Reshaping a minibinder for a thioredoxin family protein

The starting design is a helical minibinder of 91 residues, modelled against a thioredoxin family protein from Gammaproteobacteria. All structures and outcomes here come from computational prediction rather than measurement, so real binding may differ.

The target sequence, possibly one domain of the protein: PGDGGRRRQGDVDDAFAEAADSGKPVLLYWGAVWCPPCNQLKAGLFKDPAFIALTSKFVPVYLDGDEEGAQAWGERFGVRGYPTLIVLDPQRNEITRVAGGNDAAELTRALTVAAGRRSAVA

The starting binder: GRRSALAEEFRRRAAEIRRERRLPSLEERRELDRLWEEMSEEEREALIREAEEALRRAGEPDYRAKRRGMRKSPLYAAYAMDYDVFLAVAQ

Backbone model:
């Protein structure tokens, strides 16, 4: 999340391939430019060096709600609104999700726990 | 005329989605995208002005600055017409 300059087009499958190679879990993040709490995260937490360092423990994917493919993935994962973050192990098992809200502390705690609790890697 | 019919159909479909306070289905999204692309620039601008006015009435800061985003996003334009639904879908 927060890496708006490097979008991973068609790239959920690519992220899981990378996760399988690295042993890192995948972090899926759905957002949109018209989503006010998403914009608050982008302007704040997503620029925080400590948070950026935390996300380096994951293979991150930004899923833009204005793109049909990202919405199709969202339907598969039961995403009902933005922002939504889902962490999955390299075998696609869901570790955790955070749906809605812009609570920086909650997001940070969820990712910290997920990084410590990840499923067995390759 | 015929151009007005496309914009009116967009309004009708957007209102249906807003009443249900949810993200659109893929089929609903594709129809909004099709109508948006087929209508004239004049019709799109009229819809954007309606959405801008709704944001103004709701007290959204910098509502005029949001016009560029609406031109690129039919969903933004559709949801902005009812600020309470806009917030509910965006959490």

The binder's L23 rests on the target's R80, G81 and Y82 loop, while its second helix brings L26, R29 and R30 against the target stretch from G65 to E75. Further along, binder S73 hydrogen bonds to target D66, and binder Y76, F86 and A90 gather around target W34, C35 and P36. Every mutation below is in the binder, and each variant is compared with the incumbent, the best design up to that point.

What does R29Q do in the second helix? The variant is far inferior by the score. The arginine hydrogen bonds to the backbone of target G65 and D66 and to Q71, and it lies against D66. With glutamine, no reliable pose is predicted. Glutamine can donate hydrogen bonds too, but it is shorter and neutral, which may suit this acidic patch poorly.

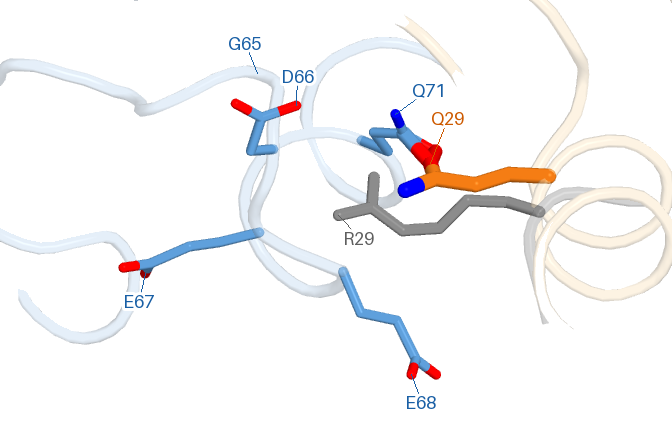
R29Q near target G65, D66, E68 and Q71, with the old side chain gray, the new one orange and the target's residues blue. In every panel, a dashed line is a polar contact in that particular model; the text goes by what most predictions agree on, which may be fewer bonds.

How does F86Y fare in the fifth helix? It scores about level with the incumbent. Phenylalanine sits against target W34 and P36, and tyrosine keeps that packing while adding contact with C35 and hydrogen bonds to the W34 and C35 backbone. However, binder V89 loses its backbone hydrogen bond to target Y82, perhaps cancelling the gain.

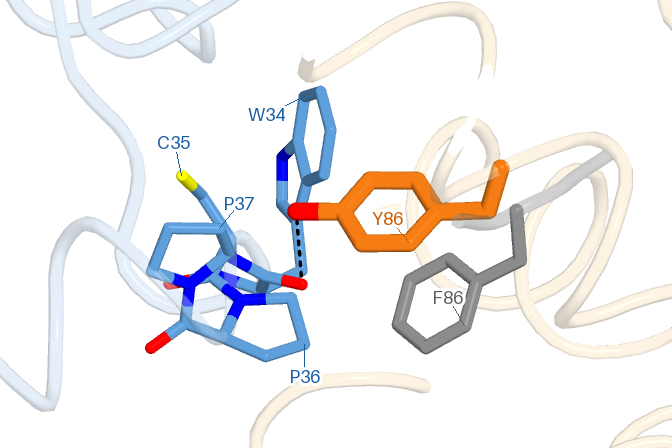
F86Y beside target W34, C35, P36 and P37.

What about S73E, in a binder loop? By the score it is inferior. Serine hydrogen bonds to target D66, whereas the glutamate variant has no dependable placement. A likely reason is that a small hydrogen bond donor has given way to a longer, negative side chain beside an aspartate.

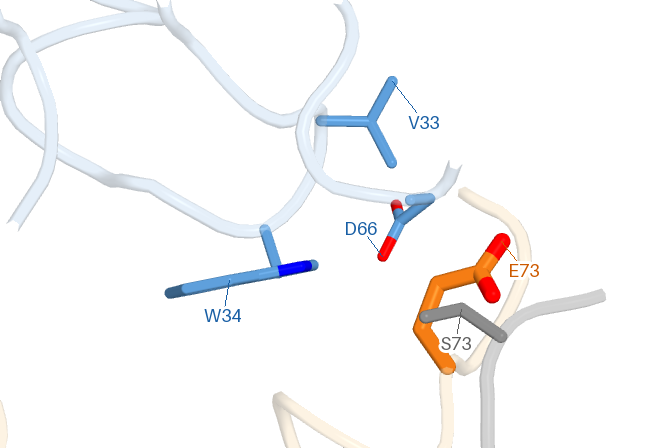
S73E with target V33, W34 and D66.

Does R49E, a charge reversal in the third helix, matter? The score is essentially unchanged. Neither arginine nor glutamate makes a lasting contact with the target here, so the starting design remains the incumbent.

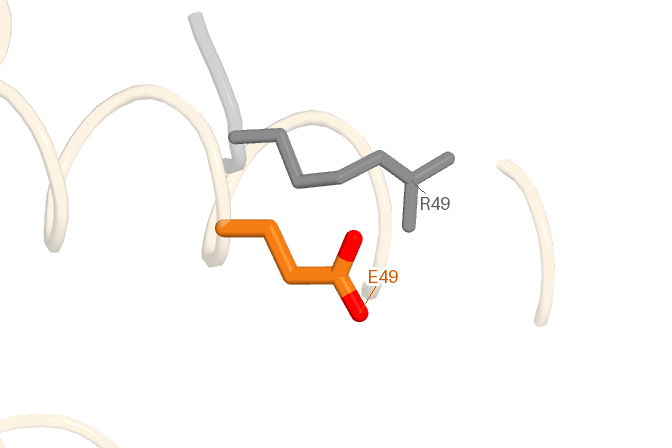
R49E, with no target residue close enough to draw.

What happens with G69P+F86Y? The pair roughly ties with the incumbent. The loop glycine has no regular partner, and proline only grazes target V33. Y86 keeps the packing on target W34 and P36 and again bonds to the W34 backbone, but these additions bring no clear benefit.

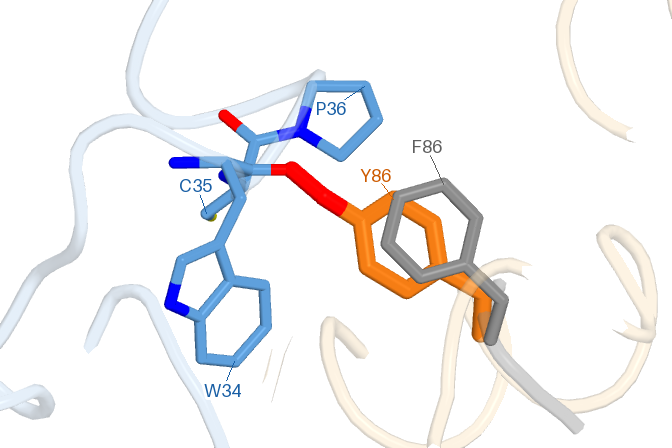
F86Y from the G69P+F86Y variant, beside target W34, C35 and P36.

How is L23D received? It is inferior by a wide margin. Leucine lies across target R80, G81 and Y82, and with aspartate the prediction finds no convincing pose. The neighboring arginine might seem a partner for an acid, but the site appears to need nonpolar packing more.

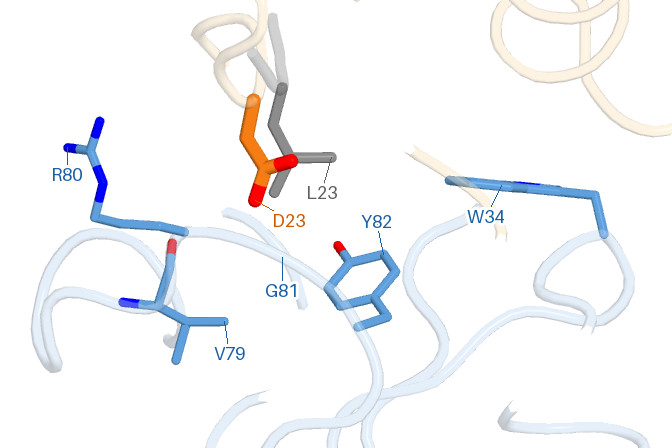
L23D laid onto the earlier design's pose, with target V79, R80, G81 and Y82.

And Y76I, in the fourth helix? The score rates it inferior. Tyrosine leans on target W34, while isoleucine leaves the binder's position uncertain. Both are largely hydrophobic, so the reach and flat face of the ring may be what suits the tryptophan.

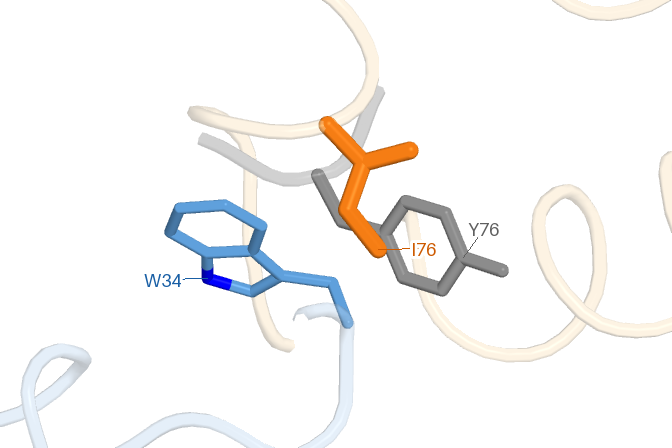
Y76I next to target W34.

Where does L23Q land? It is inferior by the score, though less drastically than L23D. Leucine's fit against target R80, G81 and Y82 again gives way to an unreliable pose. Since a neutral amide also loses ground, polarity itself is probably a problem here.

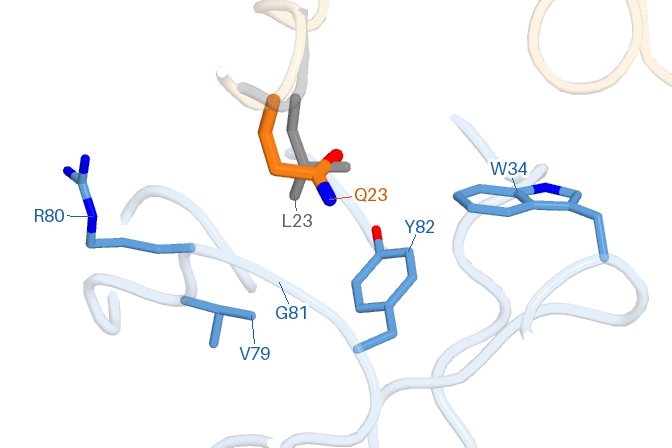
L23Q laid onto the earlier design's pose, with target V79, R80, G81 and Y82.

What comes of L26H? This variant is far inferior. Leucine nestles against target Q71, A72 and E75, with its backbone hydrogen bonded to E75. Histidine yields no trustworthy pose, plausibly because a rigid, polar ring fits this helix surface less well than an aliphatic side chain.

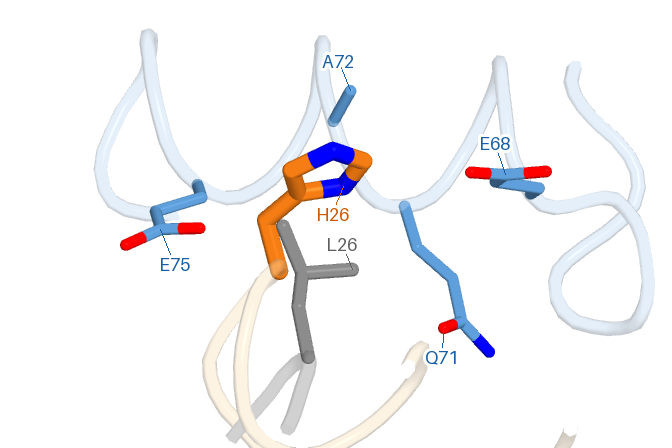
L26H facing target E68, Q71, A72 and E75.

How does R29Y compare? By the score it is greatly inferior. Arginine's bonds to target G65, D66 and Q71 are exchanged for a complex that cannot be modelled with confidence. Tyrosine has length but, like glutamine, no positive charge, which suggests that charge matters here.

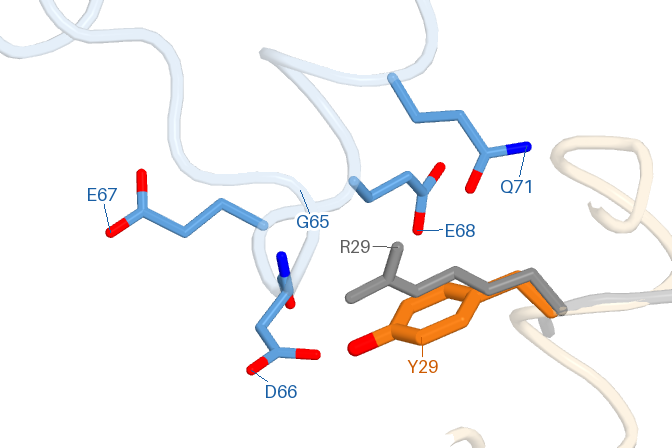
R29Y laid onto the earlier design's pose, with target G65, D66, E68 and Q71.

What is the effect of R29K+R49E? The variant is superior by the score and becomes the incumbent. Lysine keeps the positive charge and the bond to the backbone of target D66, and it lies along D66 and Q71, without arginine's bonds to G65 and Q71. E49 still has no steady partner. Elsewhere, binder L23 reaches target V79, binder L26 trades packing on target E75 for E68, and binder S73 gains a bond to target W34, while binder P24 loses its backbone bond to target Q71. Because R49E alone changed little, lysine is the likelier cause, although it is not tested by itself.

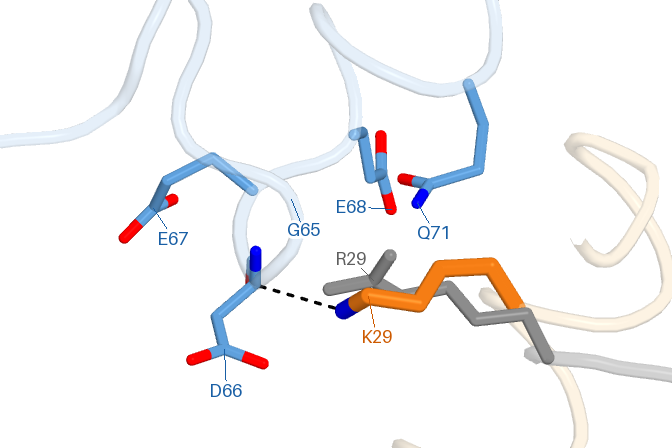
R29K from the R29K+R49E variant, near target G65, D66, E68 and Q71.

What does K29Q do to this new incumbent? It is far inferior by the score. In place of lysine's contacts with target D66 and Q71, there is no settled pose. Glutamine has now cost heavily against both arginine and lysine, strengthening the case for a positive charge.

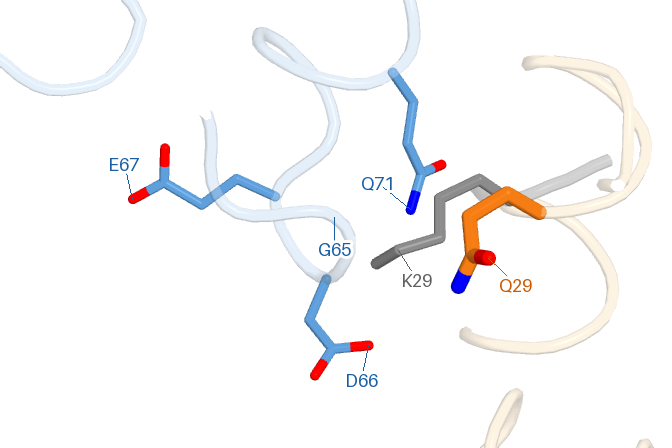
K29Q near target G65, D66, E67 and Q71.

How do things stand with L23I+L26A? The combination is inferior. Isoleucine preserves the packing on target V79 through Y82 and adds a backbone hydrogen bond with R80. Alanine retains target A72 and the backbone bond to E75, but cannot reach E68 or Q71. Binder R22 gains contact with target R80, binder L75 and Y79 meet target W34, and binder D33 moves clear of the like charge on target E68. The packing lost at position 26 could outweigh all this, but the two mutations are not separated.

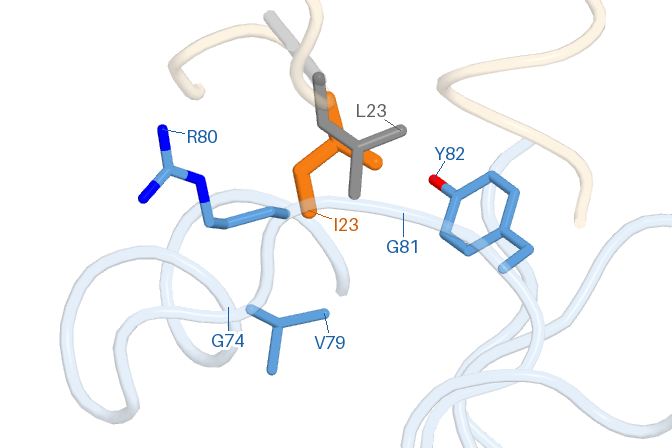
L23I from the L23I+L26A variant, with target V79, R80, G81 and Y82.

What of G69P as a single mutation? It is superior by the score and is carried forward. Proline just brushes target V33, where glycine had no lasting contact, and binder M70 and L75 now settle against target W34. Proline restricts the backbone, so it may hold the loop in a shape that presents these neighbors. The earlier tie with F86Y suggests that any such benefit depends on the surrounding sequence.

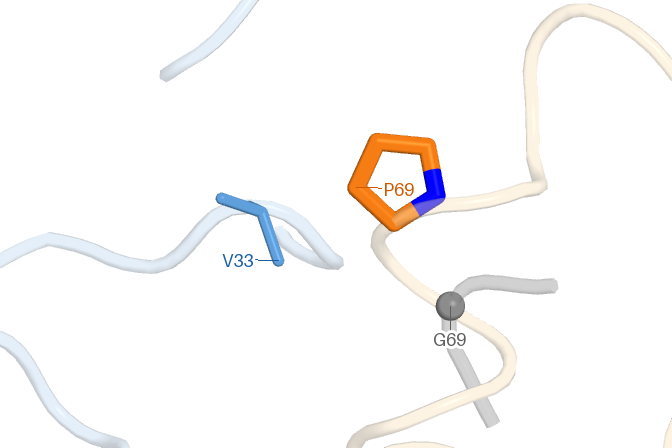
G69P beside target V33.

How does K29N+A88D turn out? The score places it far below the incumbent. Asparagine touches and hydrogen bonds to target Q71 but gives up lysine's hold on D66. A88 only skims target R80, and D88 finds no steady partner. Binder L23 and P24 also lose packing on target V79 and Q71, respectively, though binder D33 again moves away from target E68. The result fits a need for positive charge at position 29, but D88 may share the blame.

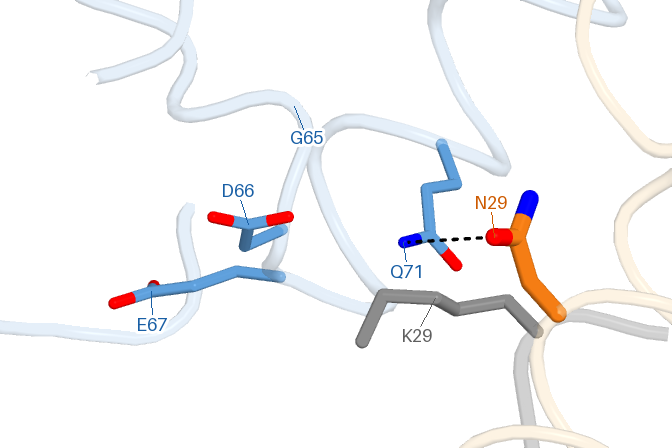
K29N from the K29N+A88D variant, near target G65, D66, E67 and Q71.

What does F86Y do with K29, E49 and P69 in place? This variant is superior by the score and takes over as incumbent. Here phenylalanine packs on target P36, whereas tyrosine lies against W34 and hydrogen bonds to its backbone. The hydroxyl plausibly anchors the ring, yet that bond also appears in both earlier ties, so the contacts do not fully explain the gain.

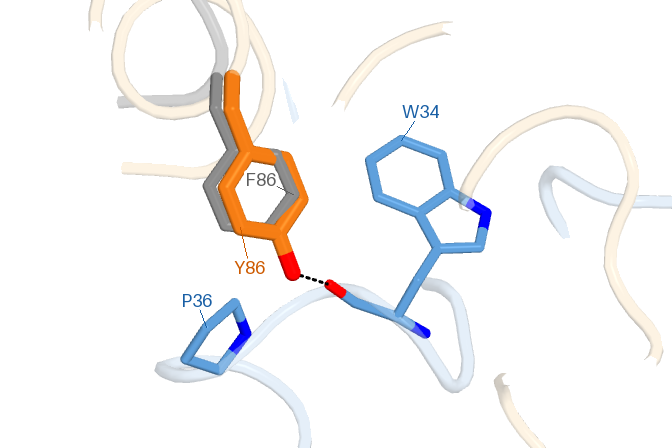
F86Y beside target W34 and P36.

Does L87R, one position along, make a difference? It is about even by the score, and the incumbent stays. Neither leucine nor arginine engages the target consistently, so the added charge seems to have little to act on.

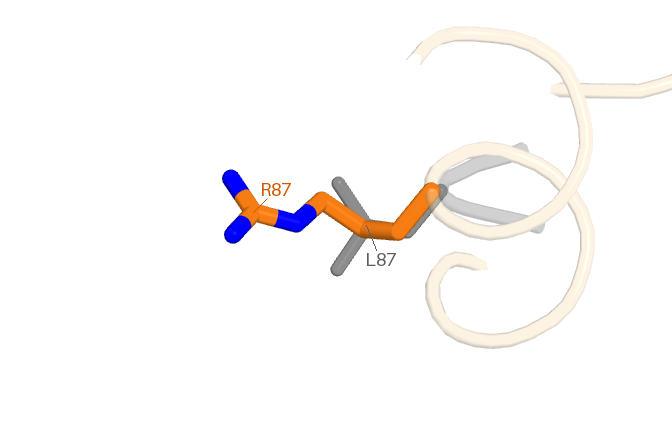
L87R, with no target residue close enough to draw.

The best design overall is R29K+R49E+G69P+F86Y, far superior to the start by the score and with a confidently predicted interface.

Its sequence: GRRSALAEEFRRRAAEIRRERRLPSLEEKRELDRLWEEMSEEEREALIEEAEEALRRAGEPDYRAKRRPMRKSPLYAAYAMDYDVYLAVAQ

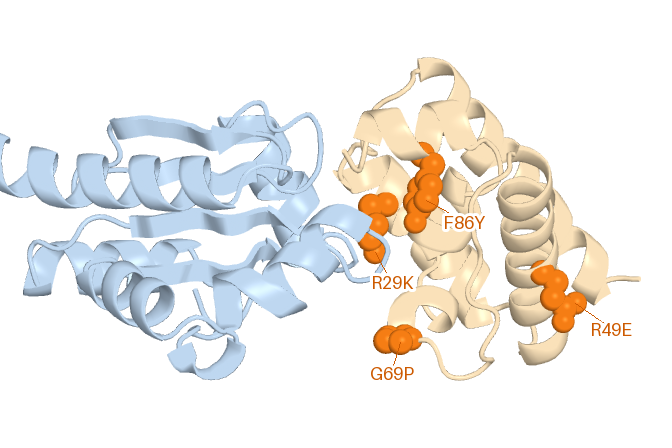
The final complex, with the target pale blue, the binder pale orange and the side chains that differ from the start as orange spheres.

The predictions favor a binder that covers the target's nonpolar surfaces and brings positive charge to its acidic patch. Leucine suits binder position 23, against target V79 through Y82, and position 26, against target E68 and Q71. Position 29 prefers a long, positive side chain beside target D66, with lysine in the best design, while binder R30 forms a salt bridge with target E68.

Around target W34, the predictions favor an aromatic ring at binder position 76 and a small hydrogen bond donor at 73, along with proline at 69 and tyrosine at 86 once K29 and E49 are present. Binder M70, L75, V89 and A90 complete that packing, and V89 and Q91 pair with the backbone of target Y82, though none of these is mutated. Positions 49 and 87 tolerate the charge changes tried. The modelled results argue against polar residues at 23, histidine at 26, neutral residues at 29, glutamate at 73 and isoleucine in place of the ring at 76.